Designing a minibinder against the endoribonuclease YbeY

Target, YbeY from Gemmatimonadota: MTSSATASSARSSARTPRTRTADPRSAVTVAGRRLPLPAARVRAVVEAVLRGERRAAQLSVTFVGRDRMRRLNAEYKGHDRPTDVLAFALPLPGGGLAGDVYVCAWVAAREAARRRLPARQELVRLVVHGTLHVLGWDHPEDDTRERSPMWRRQERYVARLA

Starting binder, 92 residues: MKSELEKILEELEKKLEEAKKVKNDEDREDILQEIFFKLQDVAQKYPDIYEQLRKAFQEQDKADEKKGEELEIALDVVIEIKEEMIEKLKKQ

The predicted pose of the binder on its target:
Amino acid sequence: MTSSATASSARSSARTPRTRTADPRSAVTVAGRRLPLPAARVRAVVEAVLRGERRAAQLSVTFVGRDRMRRLNAEYKGHDRPTDVLAFALPLPGGGLAGDVYVCAWVAAREAARRRLPARQELVRLVVHGTLHVLGWDHPEDDTRERSPMWRRQERYVARLA
Amino acid sequence: MKSELEKILEELEKKLEEAKKVKNDEDREDILQEIFFKLQDVAQKYPDIYEQLRKAFQEQDKADEKKGEELEIALDVVIEIKEEMIEKLKKQ
């Protein structure tokens, strides 16, 4: 997790309406071509984090390529390069919460190799990280990030879910 | 009789050829991403390959700001790892 971002843009919506049939307050949509994790696995991770945080949200998790992530990162953070995860929270009318999490699997594989970790574990970490950001967690941007309460919370989820 | 590793390498070669032929950059990137995840899985079973993969990704860090080079980098990485694995298979 080299960077994360939170934006208030409402234009980052899912391609399909989030359903209300499973849980009227929560819905998880997973998108992307050639998903690096089964969609059911990604949904289970997000749902476990939502349950653990005792929160409801309408979340999308989209796996994107380097070019799309580069564009998002440039628009939000001003960096013309891909990053591993970006997260955007959108408060909804009536007190609900929506959010979009974008994961670049290419960057995730690179980070997993650098850290000598299974790539699937790194993907789970990024999904957890993005979900926590949507829920309002934050961390410092400097080298103290891994000592933050958010990082510790994240790693407990990763230990159970990866 | 082909080993598990030889079968994996043959699969990777087929995917790399597919990546060369697709016209859509996002489709190509999806295939290359799949290749690198598979290489990461292979590296978990073959620790000496892990160091080569780590070095290759360090070079990709340097190239991330250079649009359009990911296919060439992926090709180089797969070729180098394939050649090393083939050499190991000859010694068995």

The site centers on a target helix bearing Ala105, Trp106, Ala109 and Ala113, with Pro36, Ala119 and Leu123 extending the nonpolar surface. Around it lie the target's Arg33, Arg34, Arg66, Arg110, Arg116 and Arg120. The binder engages it mainly through helices 2 and 3. All structures and binding effects here are computed, and none has been tested experimentally. Each mutant is compared with the parent sequence, the best design up to that point.

1. K15W + D41M. Binder Lys15, in helix 1, lies near the like-charged target Arg34, while Asp41, in helix 2, forms a salt bridge with target Arg120. The pair is predicted to be deleterious. No reliable docking emerges. Losing the bridge may outweigh any relief of repulsion, though the bulky tryptophan could also be responsible.

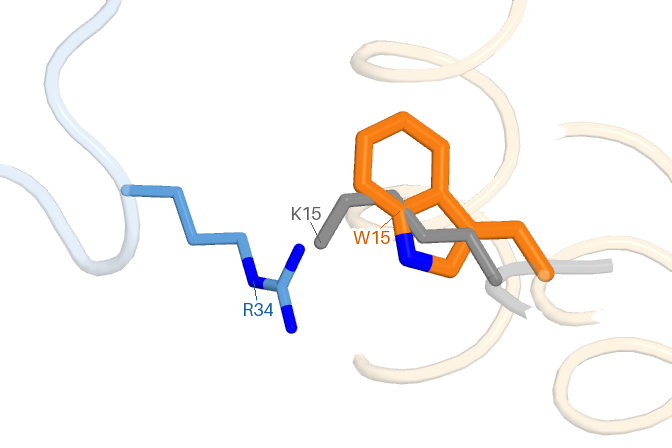
K15W beside target Arg34, with the old side chain gray, the new one orange and target residues blue. The close-ups each come from a single predicted structure, whose polar contacts are dashed; the text goes by what most predictions agree on, which may be fewer bonds.

2. Y50N. In helix 3, Tyr50 lies against target Ala113 and Arg116 and hydrogen-bonds to the backbone of Ala112, Ala113, Arg116 and Leu117. The substitution is predicted to be beneficial and is carried forward. Asn50 only grazes Ala113 and Arg116, while binder Glu29 gains a salt bridge to target Arg66. Perhaps removing the ring lets the binder settle better, since the local contacts alone do not explain the gain.

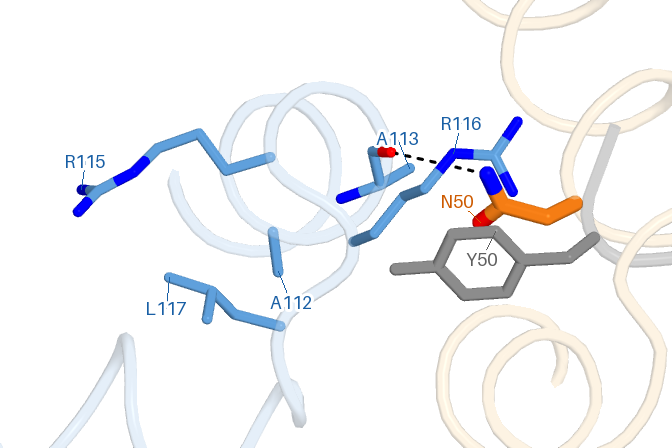
Y50N with target Ala112, Ala113, Arg116 and Leu117.

3. Q40N + Q60L. Gln40, in helix 2, rests on target Ala112, Ala113 and Ala119 and hydrogen-bonds to the Ala113 and Leu117 backbone; Gln60, in helix 3, skims target Arg66 and Trp106. Predicted to be beneficial, this mutant becomes the parent sequence. Asn40 bonds to the backbone of Leu117 and Ala119 and meets Pro118, while Leu60 stays marginal. The shorter amide may suit this loop, but the mutations are not separated and other contacts shift too.

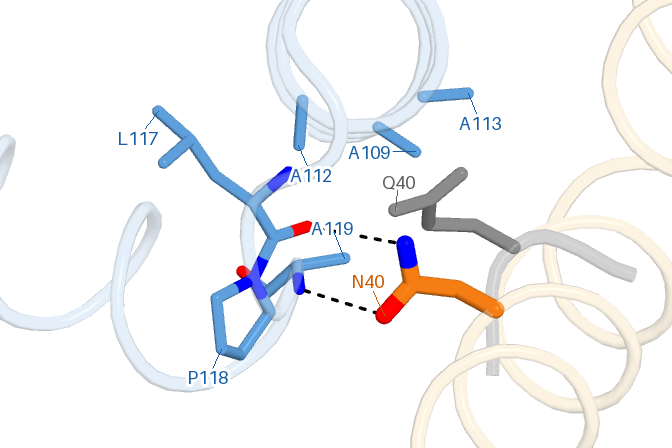
Q40N with target Ala113, Leu117, Pro118 and Ala119.

4. F37Y + N40M. Phe37, in helix 2, nestles among target Pro36, Ala105, Ala109, Ala119, Arg120 and Leu123, and Asn40 holds the neighboring loop backbone. The predicted effect is strongly deleterious. The model finds no convincing complex. A hydroxyl may be costly to bury in this largely nonpolar patch, and methionine cannot reproduce the amide's hydrogen bonds.

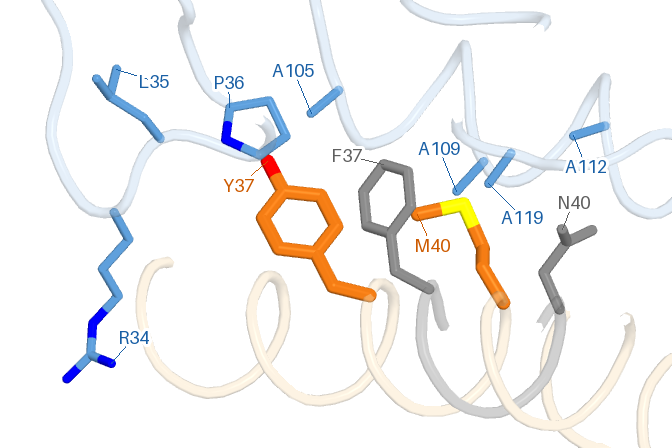
F37Y + N40M with target Pro36, Ala105, Ala109 and Ala119.

5. E29D + E34R + D61P. In helix 2, Glu29 contacts target Gly65 and Arg66, including the latter's backbone, and Glu34 pairs with target Arg34; in helix 3, Asp61 pairs with target Arg110. Together the mutations are predicted to be deleterious. Asp29 bridges to Arg66 but loses the backbone bond and approaches target Asp67. The new arginine lies against target Arg34, and Pro61 scarcely reaches the target. Lost charge pairing is a likely cost, and proline may also distort the helix.

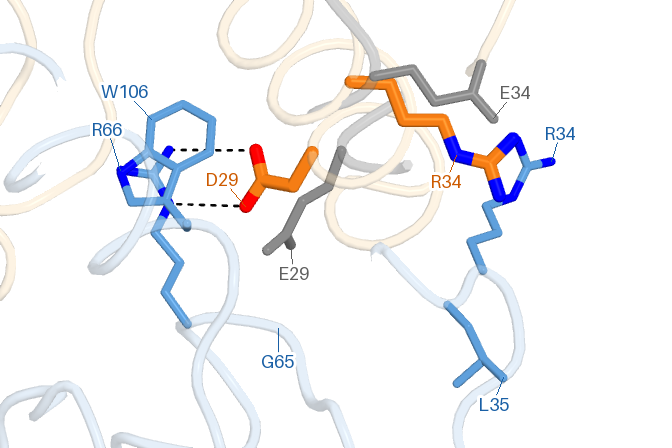
E29D and E34R with target Arg34, Gly65, Arg66 and Trp106.

6. F37L + D64Q. Phe37 occupies the nonpolar patch, while loop residue Asp64 touches target Trp106 and forms a salt bridge with Arg66. This combination is predicted to be neutral, so the parent sequence stays. Leu37 retains only Pro36, and Gln64 keeps the packing without the bridge. A smaller hydrophobe appears tolerable at 37, unless Gln64 is compensating.

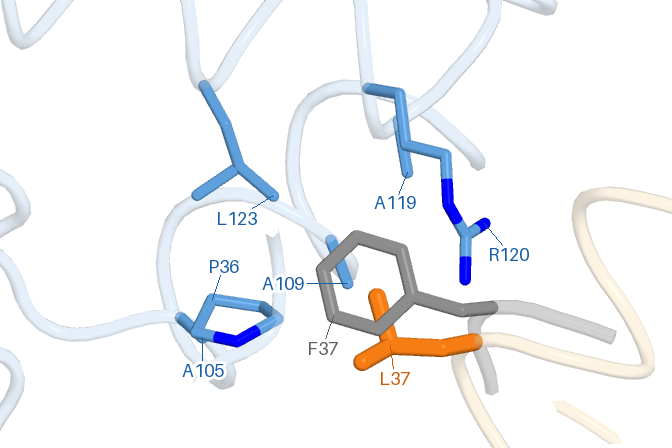
F37L with target Pro36, Ala105, Ala109 and Leu123.

7. Q33D + F37L. Binder Gln33 sits on target Ala105 and hydrogen-bonds to the Trp106 backbone, one turn from Phe37 and its nonpolar patch. Here the prediction is strongly deleterious. No dependable binding mode remains. Since Leu37 is tolerated in mutant 6, suspicion falls on Asp33, which may be too short for the backbone bond and unfavorable to bury.

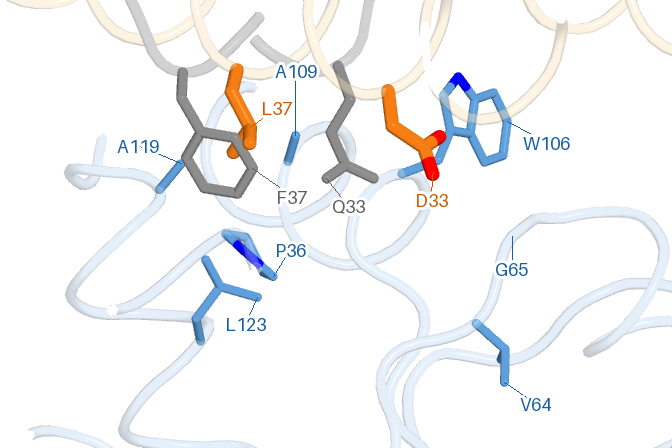
Q33D + F37L with target Pro36, Trp106, Ala109 and Ala119.

8. E29T + D30S + L32I. Early in helix 2, Glu29 contacts target Gly65 and Arg66, Asp30 bridges to target Arg33 and touches Arg34, and Leu32 leans on target Trp106. The set is predicted to be strongly deleterious. Its placement on the target is uncertain. Two acids disappear from a basic surface, and the β-branched threonine and isoleucine may weaken the helix.

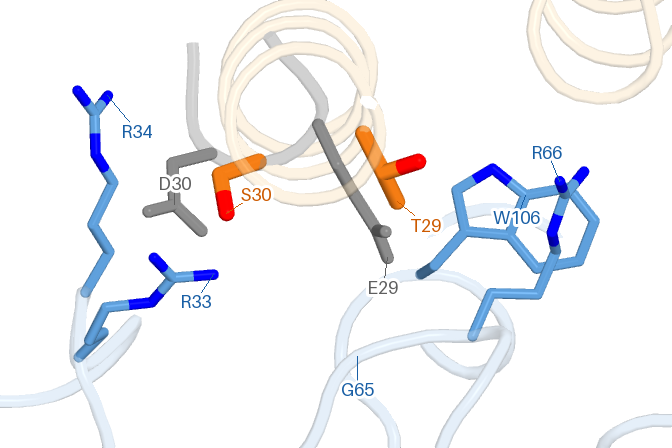
E29T and D30S with target Arg33, Arg34, Gly65 and Arg66.

9. D41N + D61R. These aspartates form salt bridges with target Arg120 and Arg110, respectively. Replacing both is predicted to be strongly deleterious. The complex cannot be modeled with confidence, plausibly because one bridge is neutralized while the other gives way to repulsion.

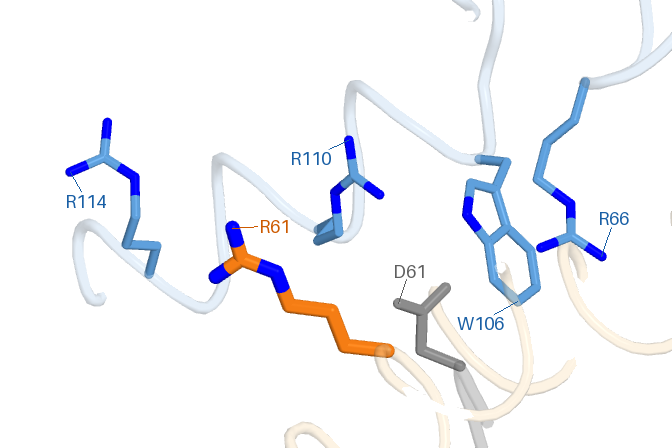
D61R with target Arg66, Trp106, Arg110 and Arg114.

10. E34D + F37W. Binder Glu34 pairs with target Arg34, and Phe37 spans the patch from target Pro36 to Leu123. A deleterious effect is predicted. Asp34 makes no lasting contact, apparently lacking the reach. Trp37 remains on the patch but loses Ala105 and Arg120, and binder Asn40 slips off target Pro118, suggesting that the larger ring displaces its neighbors.

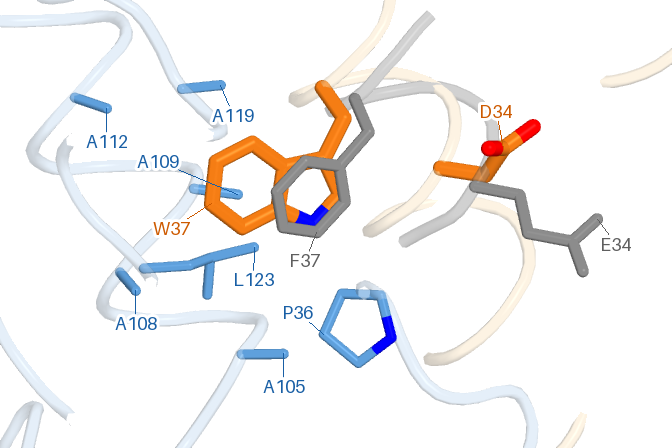
E34D + F37W with target Pro36, Ala109, Ala119 and Leu123.

11. F37W + Q44F. Phe37 sits in the same patch, and Gln44, farther along helix 2, touches target Pro118. The mutant is predicted to be deleterious. Yet Trp37 keeps most of the old contacts and adds target Ala108, while Phe44 spreads over Arg116, Leu117 and Pro118. The contacts do not explain the decline, though tryptophan, shared with mutant 10, may be too bulky.

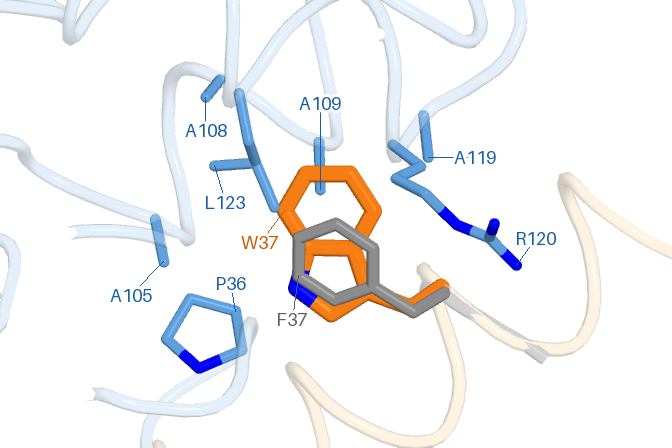
F37W with target Pro36, Ala105, Ala108, Ala109 and Leu123.

12. E26D. Glu26, near the start of helix 2, forms a salt bridge with target Arg33. Shortening it is predicted to be neutral and is not adopted. Asp26 hardly reaches Arg33, and binder Arg54 gains a hydrogen bond to the backbone of target Ala113. This peripheral bridge seems dispensable, perhaps because other acids lie nearby.

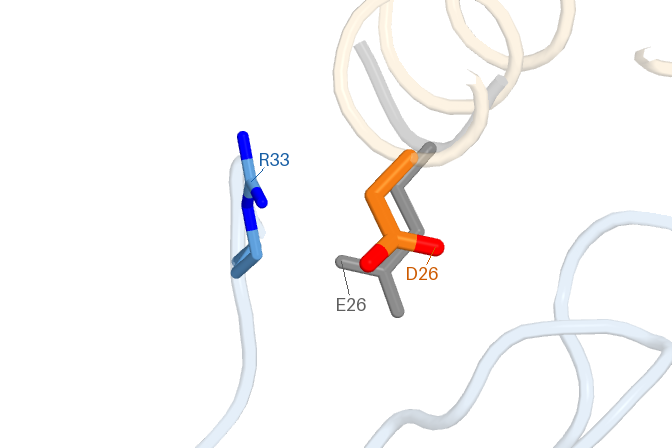
E26D beside target Arg33.

13. N50K + L71Y. Neither Asn50 in helix 3 nor Leu71 in helix 4 contacts the target consistently in the parent sequence. The pair is predicted to be beneficial and both mutations are kept. The new side chains make no persistent contact either, and some packing elsewhere is lost. An effect on the binder's own fold is possible, but the interface offers no explanation.

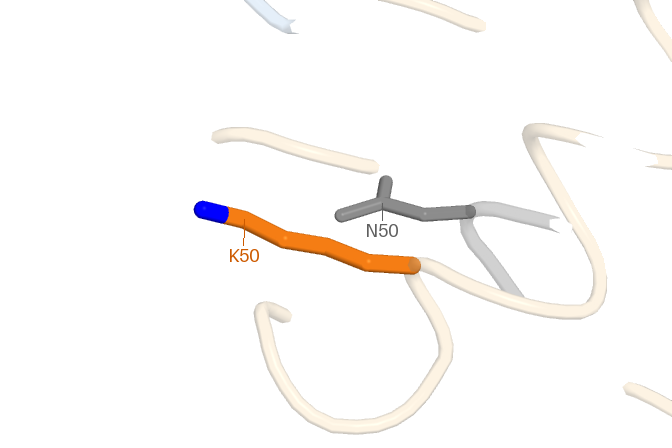
N50K, with no target residue near enough to be drawn.

14. A19Y + N40M + Q44D. Ala19, in helix 1, has no regular target partner; Asn40 bonds to the backbone of target Leu117 and Ala119, and Gln44 touches target Pro118. The outcome is predicted to be deleterious. Met40 shifts onto Ala109, Ala112 and Ala113, keeping Ala119, while Tyr19 and Asp44 make no stable contact. As mutant 4 also suggests, methionine may be a poor substitute for backbone hydrogen bonding.

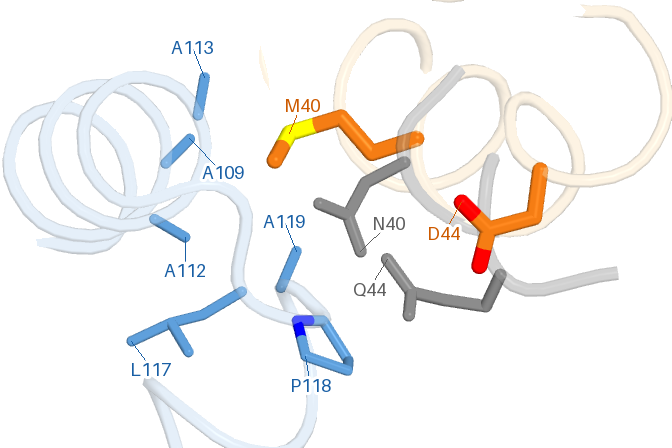
N40M and Q44D with target Ala109, Ala113, Pro118 and Ala119.

15. F57K. Phe57, in helix 3, rests on target Ala113. This single mutation is predicted to be strongly deleterious. No credible docked arrangement is found. Lysine probably sacrifices hydrophobic cover over the alanine while bringing positive charge toward an arginine-rich helix.

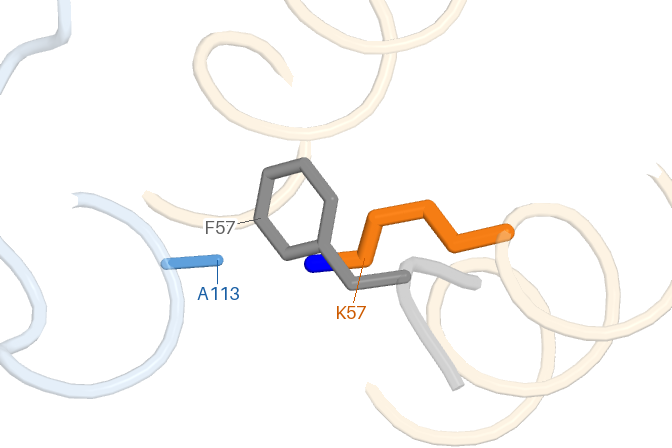
F57K beside target Ala113.

16. E29Q. Glu29 touches target Gly65 and Trp106 and holds Arg66 by both a salt bridge and a backbone hydrogen bond. The amide is predicted to be deleterious. Gln29 still touches Arg66 and bonds to target Asp67, but both polar links to Arg66 are gone. With size almost unchanged, charge appears to matter, and mutant 5 hints that length does too.

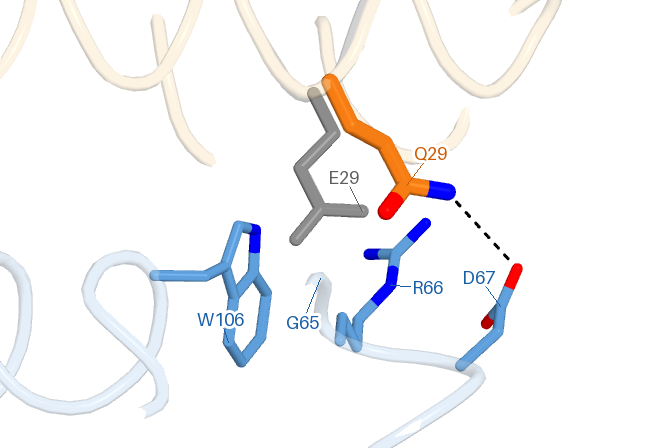
E29Q with target Gly65, Arg66, Asp67 and Trp106.

17. D27Q + K38L + E84K. In helix 2, Asp27 pairs with target Arg33; Lys38 in the same helix and Glu84 in helix 4 have no consistent target contact. The combination is predicted to be strongly beneficial and becomes the parent sequence. Gln27 gives up the bridge, Lys84 makes no lasting contact, and Leu38 brushes target Arg120. Binder Glu18 gains a salt bridge with target Arg34, and Lys50 now meets target Arg116. Removing a positive charge near Arg120 may help, but no mutation can be credited individually.

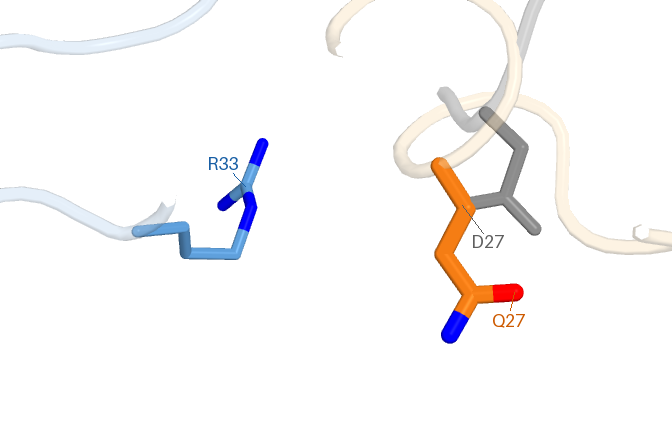
D27Q beside target Arg33.

18. E18D. Glu18, in helix 1, forms a salt bridge with target Arg34. The change is predicted to be neutral, leaving the parent sequence in place. Asp18 loses the contact, which is perhaps redundant because binder Glu34 pairs with the same arginine.

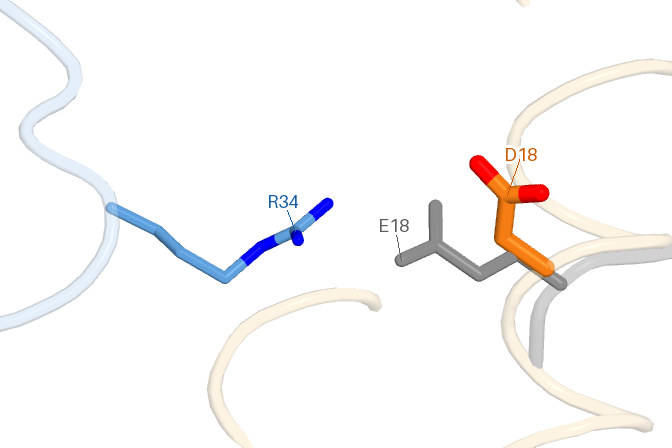
E18D beside target Arg34.

The best design is mutant 17, carrying D27Q + K38L + Q40N + Y50K + Q60L + L71Y + E84K relative to the start. Its interface is modeled with confidence, and it is predicted to bind far better than the starting binder.

Final binder: MKSELEKILEELEKKLEEAKKVKNDEQREDILQEIFFLLNDVAQKYPDIKEQLRKAFQELDKADEKKGEEYEIALDVVIEIKEKMIEKLKKQ

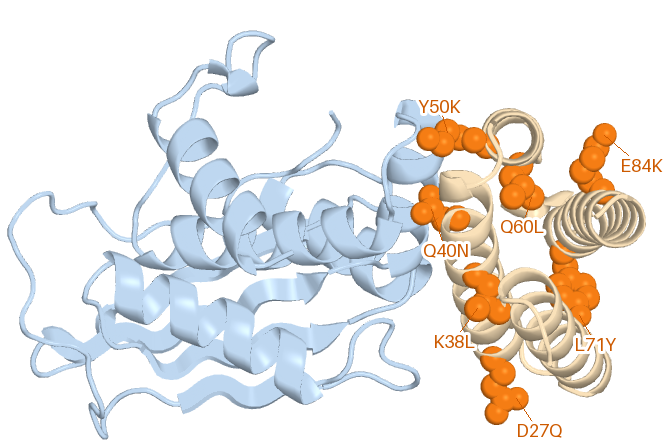
The final complex, with the target pale blue, the binder pale orange and side chains that differ from the start as orange spheres.

The predictions favor a nonpolar center of moderate bulk: binder Phe37 on the patch around target Ala109, Phe57 over Ala113, and Leu32 and Phe36 against Trp106. Leucine may suffice at 37, whereas mutants with tyrosine or tryptophan there fare worse. Amides at binder positions 33 and 40 suit the target's exposed backbone, and position 50 does better without its tyrosine.

Around this center, the predictions favor acids facing the target's arginines, most clearly binder Glu29 at Arg66. Glu34 at target Arg34, Asp41 at Arg120 and Asp61 at Arg110 are supported only by combined mutations, while the outer bridges from binder 18, 26 and 27 appear expendable. The changes to avoid, on these models, are lysine at 57, loss of charge at 29 and, less certainly, aspartate at 33, methionine at 40 or arginine at 34 or 61.